Mutating a nanobody against a HAD family hydrolase

The target was a HAD family hydrolase from a Chloroflexota bacterium.

Target sequence: MNVFFDVDYTILAMDGSLRPRTHEVFQEIKDRGHDLYIWSGVGLRHAEVRQHKLEPYVSDIFVKPLGKFETALTTLRIPVTPDFVIDDYPEIVYAFGGFAVKAYYLPNLLDRELDKVLQAILDFAAEGHSSDPGYCAKHNPS

Starting nanobody binder, numbered sequentially along the chain: DVQLVESGGGLVQPGGSLRLSCAASESFFRDNPMAWYRQGPGEQRELVAVIPVDGKPIYADSVKGRFTISRDNAKNMVYLLMSNLRPEDTAVYYCNRDAFGPWGQGTQVTVSS

Computed backbone of the complex, before any changes:
């Protein structure tokens, strides 16, 4: 599967610190044979991926669409179709299917939201759905 | 173009109060969480308070119960009401939506006896 993670408020807090469990969850996604991508509406986030040593997990980095999701991949020249999107912005998750996370604004060492994301990815890969409330089936299949 | 203008800082005695204001451009402010940060002399900038678009404010432990963040979405304004100020609150205060620039000039708060 092609798994896409947003950056701000998804894996980074507002101070730039990394959400708990990011390394462990990214490693497990890779170990399960999925391809992991990073995207952001702010731009290409190579510096943050490098700063937090996430390069071993990340297959590519893109600029994230902010709307018009039916045509966004062509417009942005993204050659990979998202199968599962993780984002705090629910509308992009509804457009592609995936998990709408609780936004990560302040550092919290007890945050375990990404463990729920991992389980939802595993359930979706095995069964095509998840029972987690954060899971969103793709709303506008073409 | 992004503009962030902080104001309301000053010199105050310990236990005093100040109210900070931040004017942001609409494109920067609209549909985004906003926050106050501060940077003391020789220190890294630290997050102080967060105000989501719709939701409850969130505070750093060092300011809980003393500071109140609020926003006016119609005016693209963010406020920080600071009460019971301490010398360790001395810093330049900035508003933003994340740690990824741009930054305004900030507003100096100095708490001294």

All structures and binding outcomes described here were computed by a model, and none was measured.

The first mutant carried R97P in the binder's CDR3, where Arg97 made a backbone hydrogen bond to the target's Tyr9. The change decreased predicted affinity relative to the starting design, which remained the incumbent. The mutant could not be placed reliably on the target, perhaps because proline restricted the shape of the loop.

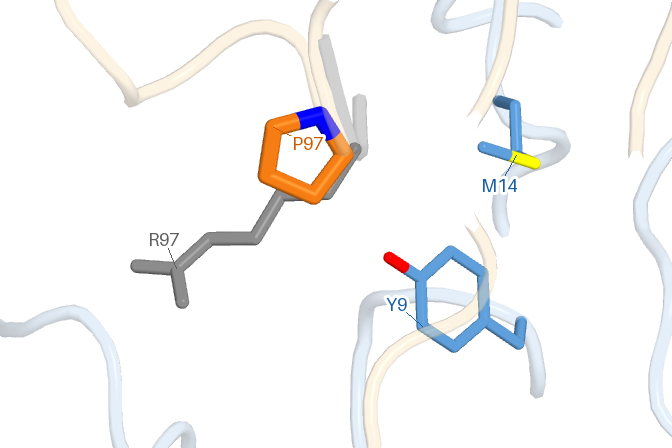
R97P overlaid on the earlier pose near target Tyr9 and Met14, with the old side chain gray, the new one orange and target residues blue. Only one of the repeated predictions is pictured each time, with dashes for its possible hydrogen bonds; the text follows the consensus of the predictions, so the two can differ.

N96D replaced a CDR3 asparagine that only grazed the target's Met14. The predicted verdict was that binding worsened. No dependable pose emerged, and such a faint original contact did not explain the loss.

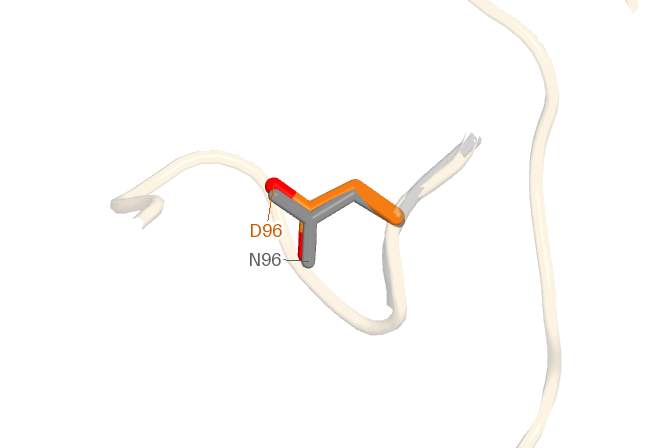
N96D overlaid on the earlier pose, with no target residue close enough to draw.

Y59W and D98Y came together. In CDR2, Tyr59 brushed the target's Leu106, while in CDR3, Asp98 lay near the like-charged target Asp8. Introduced into the binder, the pair compromised predicted affinity. The binding mode became uncertain, and although either larger ring might have fitted poorly, neither could be blamed alone.

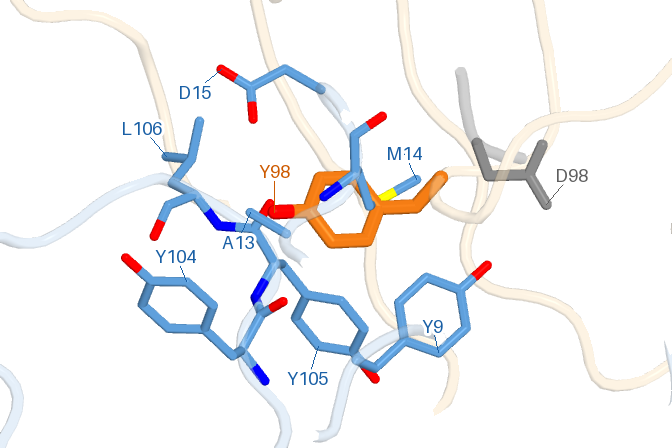
D98Y overlaid on the earlier pose near target Tyr9, Ala13, Met14, Asp15 and Tyr104 to Leu106.

The next mutant combined D98N, at the aspartate beside target Asp8, with F100L, at a CDR3 phenylalanine that grazed target Glu48. These changes increased predicted affinity, and the mutant became the incumbent. Asn98 lightly touched the target's Asp8, Tyr9 and Met14, and Leu100 its Val42, Arg45 and Glu48. Swapping an acid for a neutral amide of similar size plausibly relieved repulsion, though the two mutations were not separated.

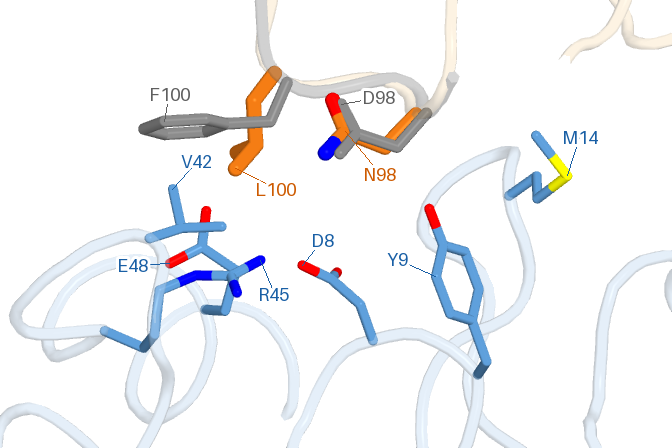
F100L and D98N with target Asp8, Tyr9, Met14, Val42, Arg45 and Glu48.

A99Y enlarged a CDR3 alanine that rested against target Asp15 and shared a backbone-to-backbone hydrogen bond with target Met14. By prediction, binding improved, and Tyr99 joined the incumbent. It kept the backbone bond, packed against the target's Met14, Asp15 and Gly16, and hydrogen-bonded to its Arg45 and Glu48. Tyrosine probably suited the site because its ring could cover the loop while its hydroxyl, both a donor and an acceptor, reached the charged residues.

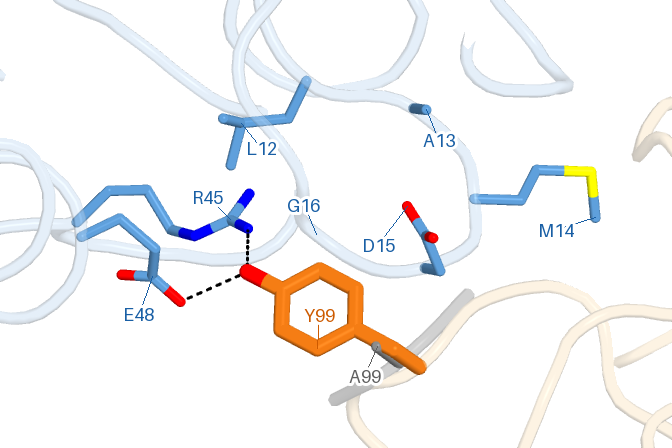
A99Y with target Leu12 to Gly16, Arg45 and Glu48.

Y59H and Y99E replaced both the binder tyrosine that brushed target Leu106 and the one that reached target Arg45 and Glu48. Together they gave a severely compromised predicted affinity. His59 still brushed Leu106. Glu99 retained only the backbone bond to target Met14 and packing on target Asp15. Losing the ring and placing an acid near Asp15 and Glu48 was the likelier cause, though Y59H may have contributed.

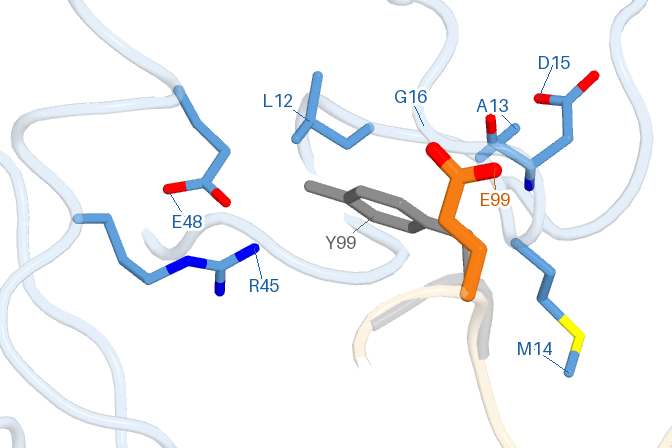
Y99E with target Leu12 to Gly16, Arg45 and Glu48.

N32Y altered a CDR1 residue with no consistent target contact, and the accompanying I58L altered a CDR2 residue lying against the target's Tyr105 and Leu106. The pair increased modelled affinity, and both were carried forward. Tyr32 grazed target Tyr9, and Leu58 kept the same hydrophobic partners. Elsewhere, binder Leu47 gained packing on target Asp15, and binder Asn98 formed a hydrogen bond to target Asp8. The whole interface may have settled more snugly, but neither mutation could claim the credit.

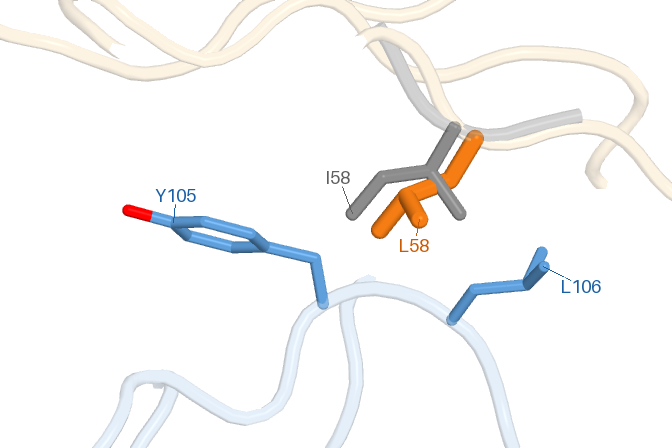
I58L with target Tyr105 and Leu106.

Y32T was then paired with N96D, at binder positions that grazed target Tyr9 and Met14, respectively. The computed verdict was weaker binding than the incumbent's. Both faint contacts survived, so they offered no explanation. N96D had already lost on its own and may have been responsible again.

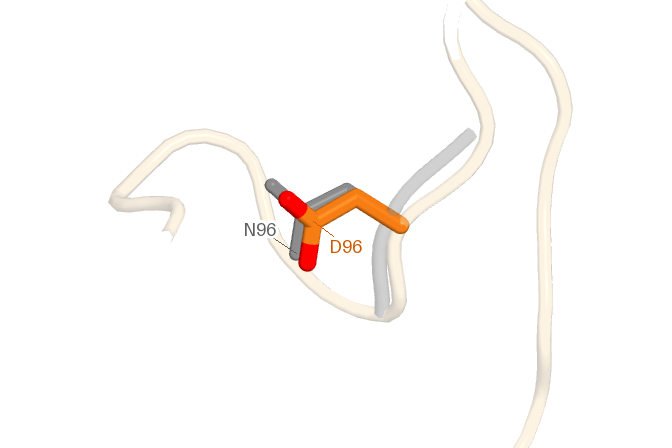
N96D, with no target residue near enough to be shown.

R97P was tried on the current incumbent, where Arg97 still made its backbone hydrogen bond to target Tyr9. Predicted affinity was compromised. This time Pro97 was modelled with the bond intact, presumably through its carbonyl, since proline has no backbone NH. The contacts did not account for the result, which might reflect a stiffer loop or the missing arginine side chain.

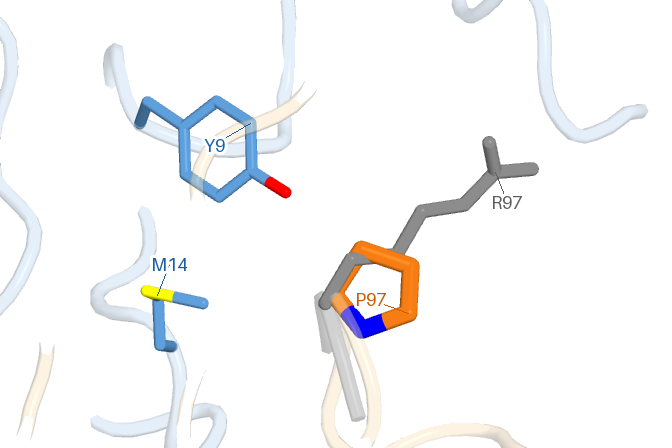
R97P with target Tyr9 and Met14.

Y99Q replaced the binder tyrosine that now packed on target Leu12 as well as Met14, Asp15 and Gly16, and bonded to target Arg45 and Glu48. The change decreased expected affinity. Gln99 kept the backbone bond to Met14 and packing on Asp15 and Gly16, but lost the rest, and binder Asn98 let go of target Asp8. A flexible polar side chain apparently could not match the ring's surface and reach.

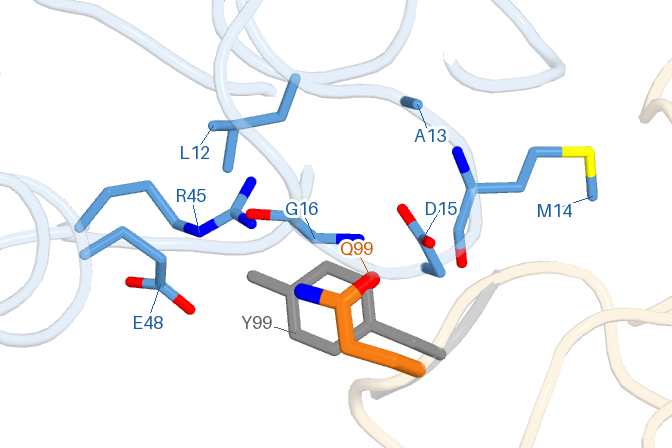
Y99Q with target Leu12 to Gly16, Arg45 and Glu48.

L58H, Y59I and Y99L were made together. Leu58 lay against target Tyr105 and Leu106, Tyr59 brushed Leu106, and Tyr99 spanned the target's Met14 loop, Arg45 and Glu48. In the prediction, binding worsened greatly. His58 and Ile59 kept their predecessors' contacts, whereas Leu99 only packed on target Asp15, losing even the backbone bond. The bond from binder Asn98 to target Asp8 also vanished. This suggested that hydrophobic bulk alone was insufficient at position 99, although the other mutations could have shared the cost.

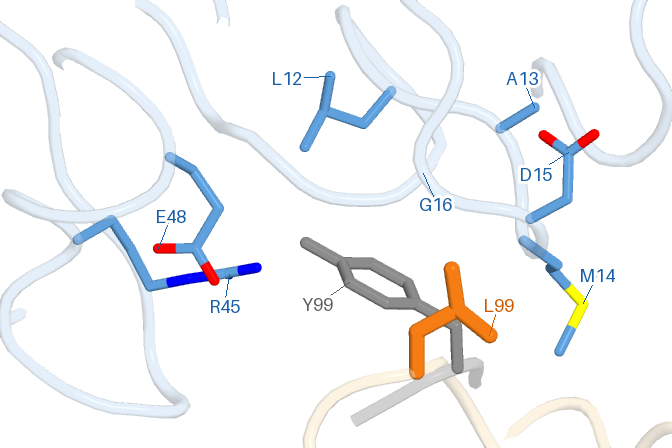
Y99L with target Leu12 to Gly16, Arg45 and Glu48.

Y32I, P33M and A35I all fell in CDR1. Tyr32 grazed target Tyr9, Pro33 nestled against target Tyr9, Met14 and Tyr105, and Ala35 also packed on Met14. The trio left predicted affinity badly compromised, with no trustworthy pose. Larger side chains at binder positions 33 and 35 may have crowded the space that Met14 occupied.

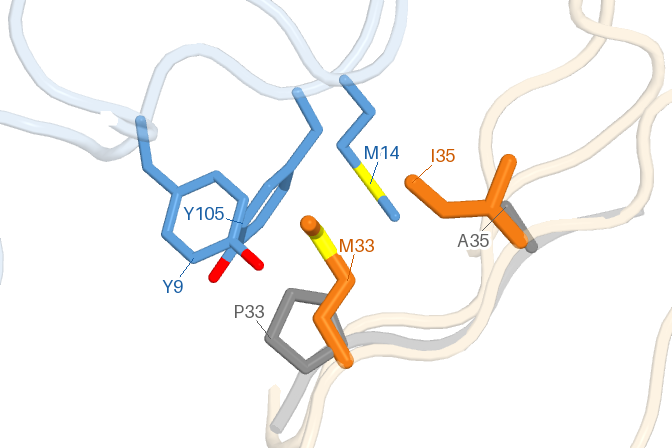
P33M and A35I overlaid on the earlier pose near target Tyr9, Met14 and Tyr105.

Another mutant combined P52A, V53P and L100N. In CDR2, Pro52 packed on target Tyr105 and Val53 had no lasting contact, while CDR3's Leu100 by now packed on target Val42. The changes increased predicted affinity, and all three entered the incumbent. Ala52 and Pro53 each skimmed Tyr105, and Asn100 skimmed the target's Asp8, Val42, Arg45 and Glu48. These lighter contacts did not explain the gain. An amide might have suited the charged surroundings, or the shifted proline might have favorably reshaped CDR2.

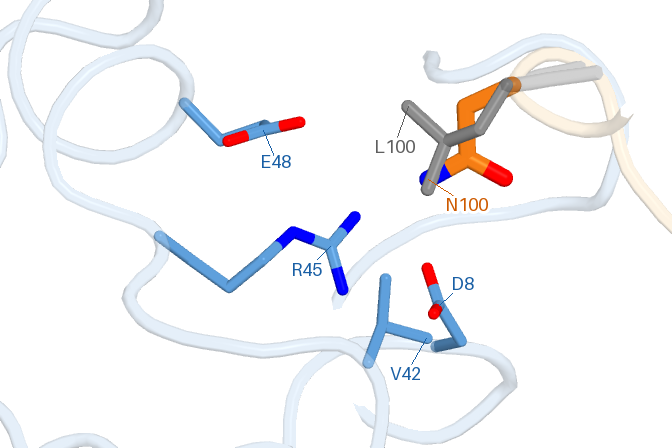
L100N with target Asp8, Val42, Arg45 and Glu48.

V50G and Y59N changed a CDR2 valine packed against target Met14 and Tyr105, and the tyrosine brushing target Leu106. The modelled verdict was far weaker binding. Gly50 only grazed Met14, and Asn59 had no stable contact. Binder Asn100 gained a hydrogen bond to target Glu48, but binder Tyr99 lost its bonds to target Met14, Arg45 and Glu48. Removing the valine side chain may have left a gap that unsettled the wider interface, although Y59N could also have mattered.

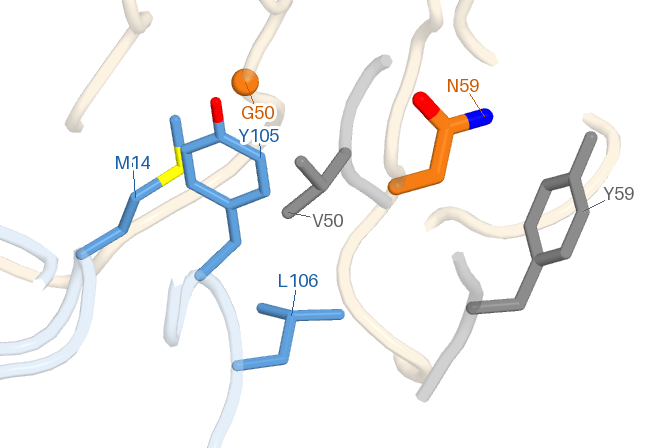
V50G and Y59N with target Met14, Tyr105 and Leu106.

Y99Q was revisited on the newer incumbent, whose Tyr99 still covered the target's Met14 loop and bonded to its Arg45 and Glu48. Here it sharply compromised computed affinity. No reliable pose was found, consistent with the tyrosine serving as an anchor.

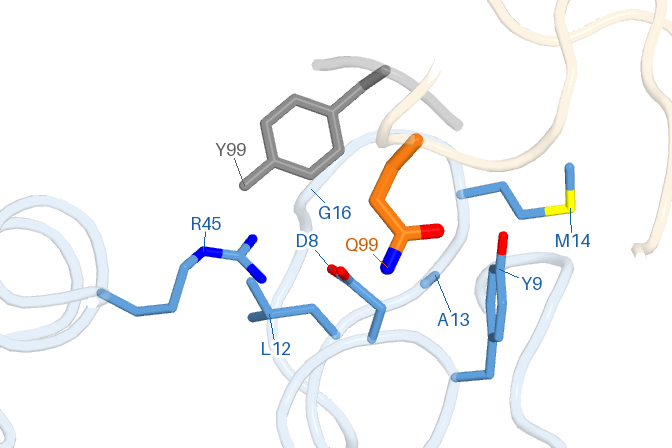
Y99Q overlaid on the earlier pose near target Asp8, Tyr9, Leu12, Ala13, Met14, Gly16 and Arg45.

P33V and Y59F replaced the binder proline set against target Tyr9, Met14 and Tyr105, and the tyrosine at the edge of target Leu106. These changes greatly decreased predicted affinity, and the pose became uncertain. Proline's compact ring and fixed backbone may have been hard to imitate, but the lost hydroxyl at position 59 could not be excluded as a cause.

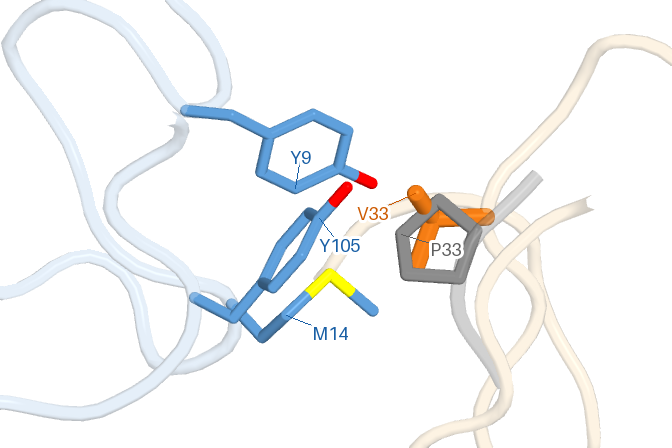
P33V with target Tyr9, Met14 and Tyr105.

P33E, P53Q and N100F were combined. Pro33 packed on target Tyr9, Met14 and Tyr105, Pro53 skimmed Tyr105, and Asn100 lay lightly against target Asp8, Val42, Arg45 and Glu48. Binding was predicted to worsen greatly, and the model found no convincing pose. Glutamate would have put a charge into a largely hydrophobic patch, a plausible cause that was not tested alone.

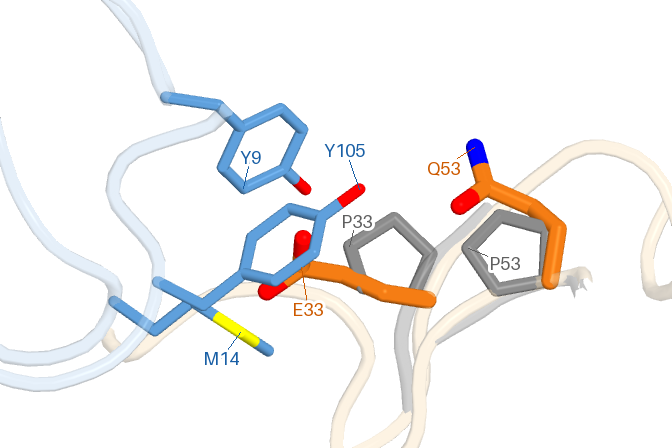
P33E and P53Q overlaid on the earlier pose near target Tyr9, Met14 and Tyr105.

The best design overall was therefore the incumbent carrying N32Y, P52A, V53P, I58L, D98N, A99Y and F100N. It was predicted to bind far better than the starting nanobody, with a confidently modelled interface.

Final sequence: DVQLVESGGGLVQPGGSLRLSCAASESFFRDYPMAWYRQGPGEQRELVAVIAPDGKPLYADSVKGRFTISRDNAKNMVYLLMSNLRPEDTAVYYCNRNYNGPWGQGTQVTVSS

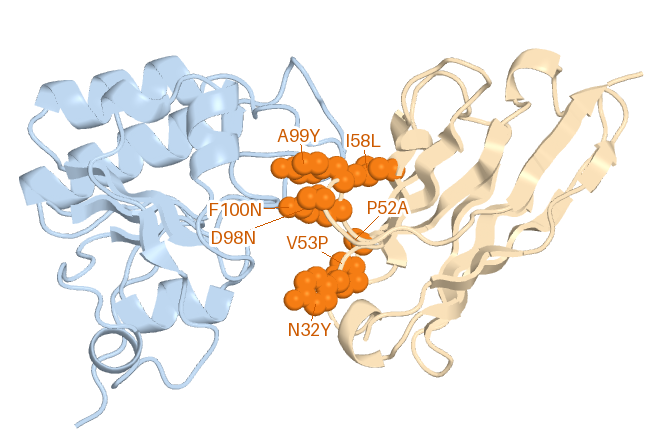
The final complex, with the target pale blue, the binder pale orange and side chains that differ from the start as orange spheres.

For this target, the predictions favored a close, mostly hydrophobic fit around its Met14, Tyr105 and Leu106. The binder supplied this with compact Pro33 and Ala35 and aliphatic Leu47, Val50 and Leu58, while its framework Tyr37 hydrogen-bonded to the backbone of target Met14. In CDR3, the clearest preference was tyrosine at position 99, offering a ring for the target's Met14 loop and a hydroxyl for its Arg45 and Glu48. The favored design also kept Arg97, backbone-bonded to target Tyr9, and had neutral Asn98 beside target Asp8.

The predictions argued against aspartate at binder position 96, proline at 97 and any tested replacement of Tyr99. They also disfavored mutants that replaced the binder's Pro33 or Tyr59, enlarged Ala35 or stripped Val50 to glycine, though those mutations were only ever tried in combination.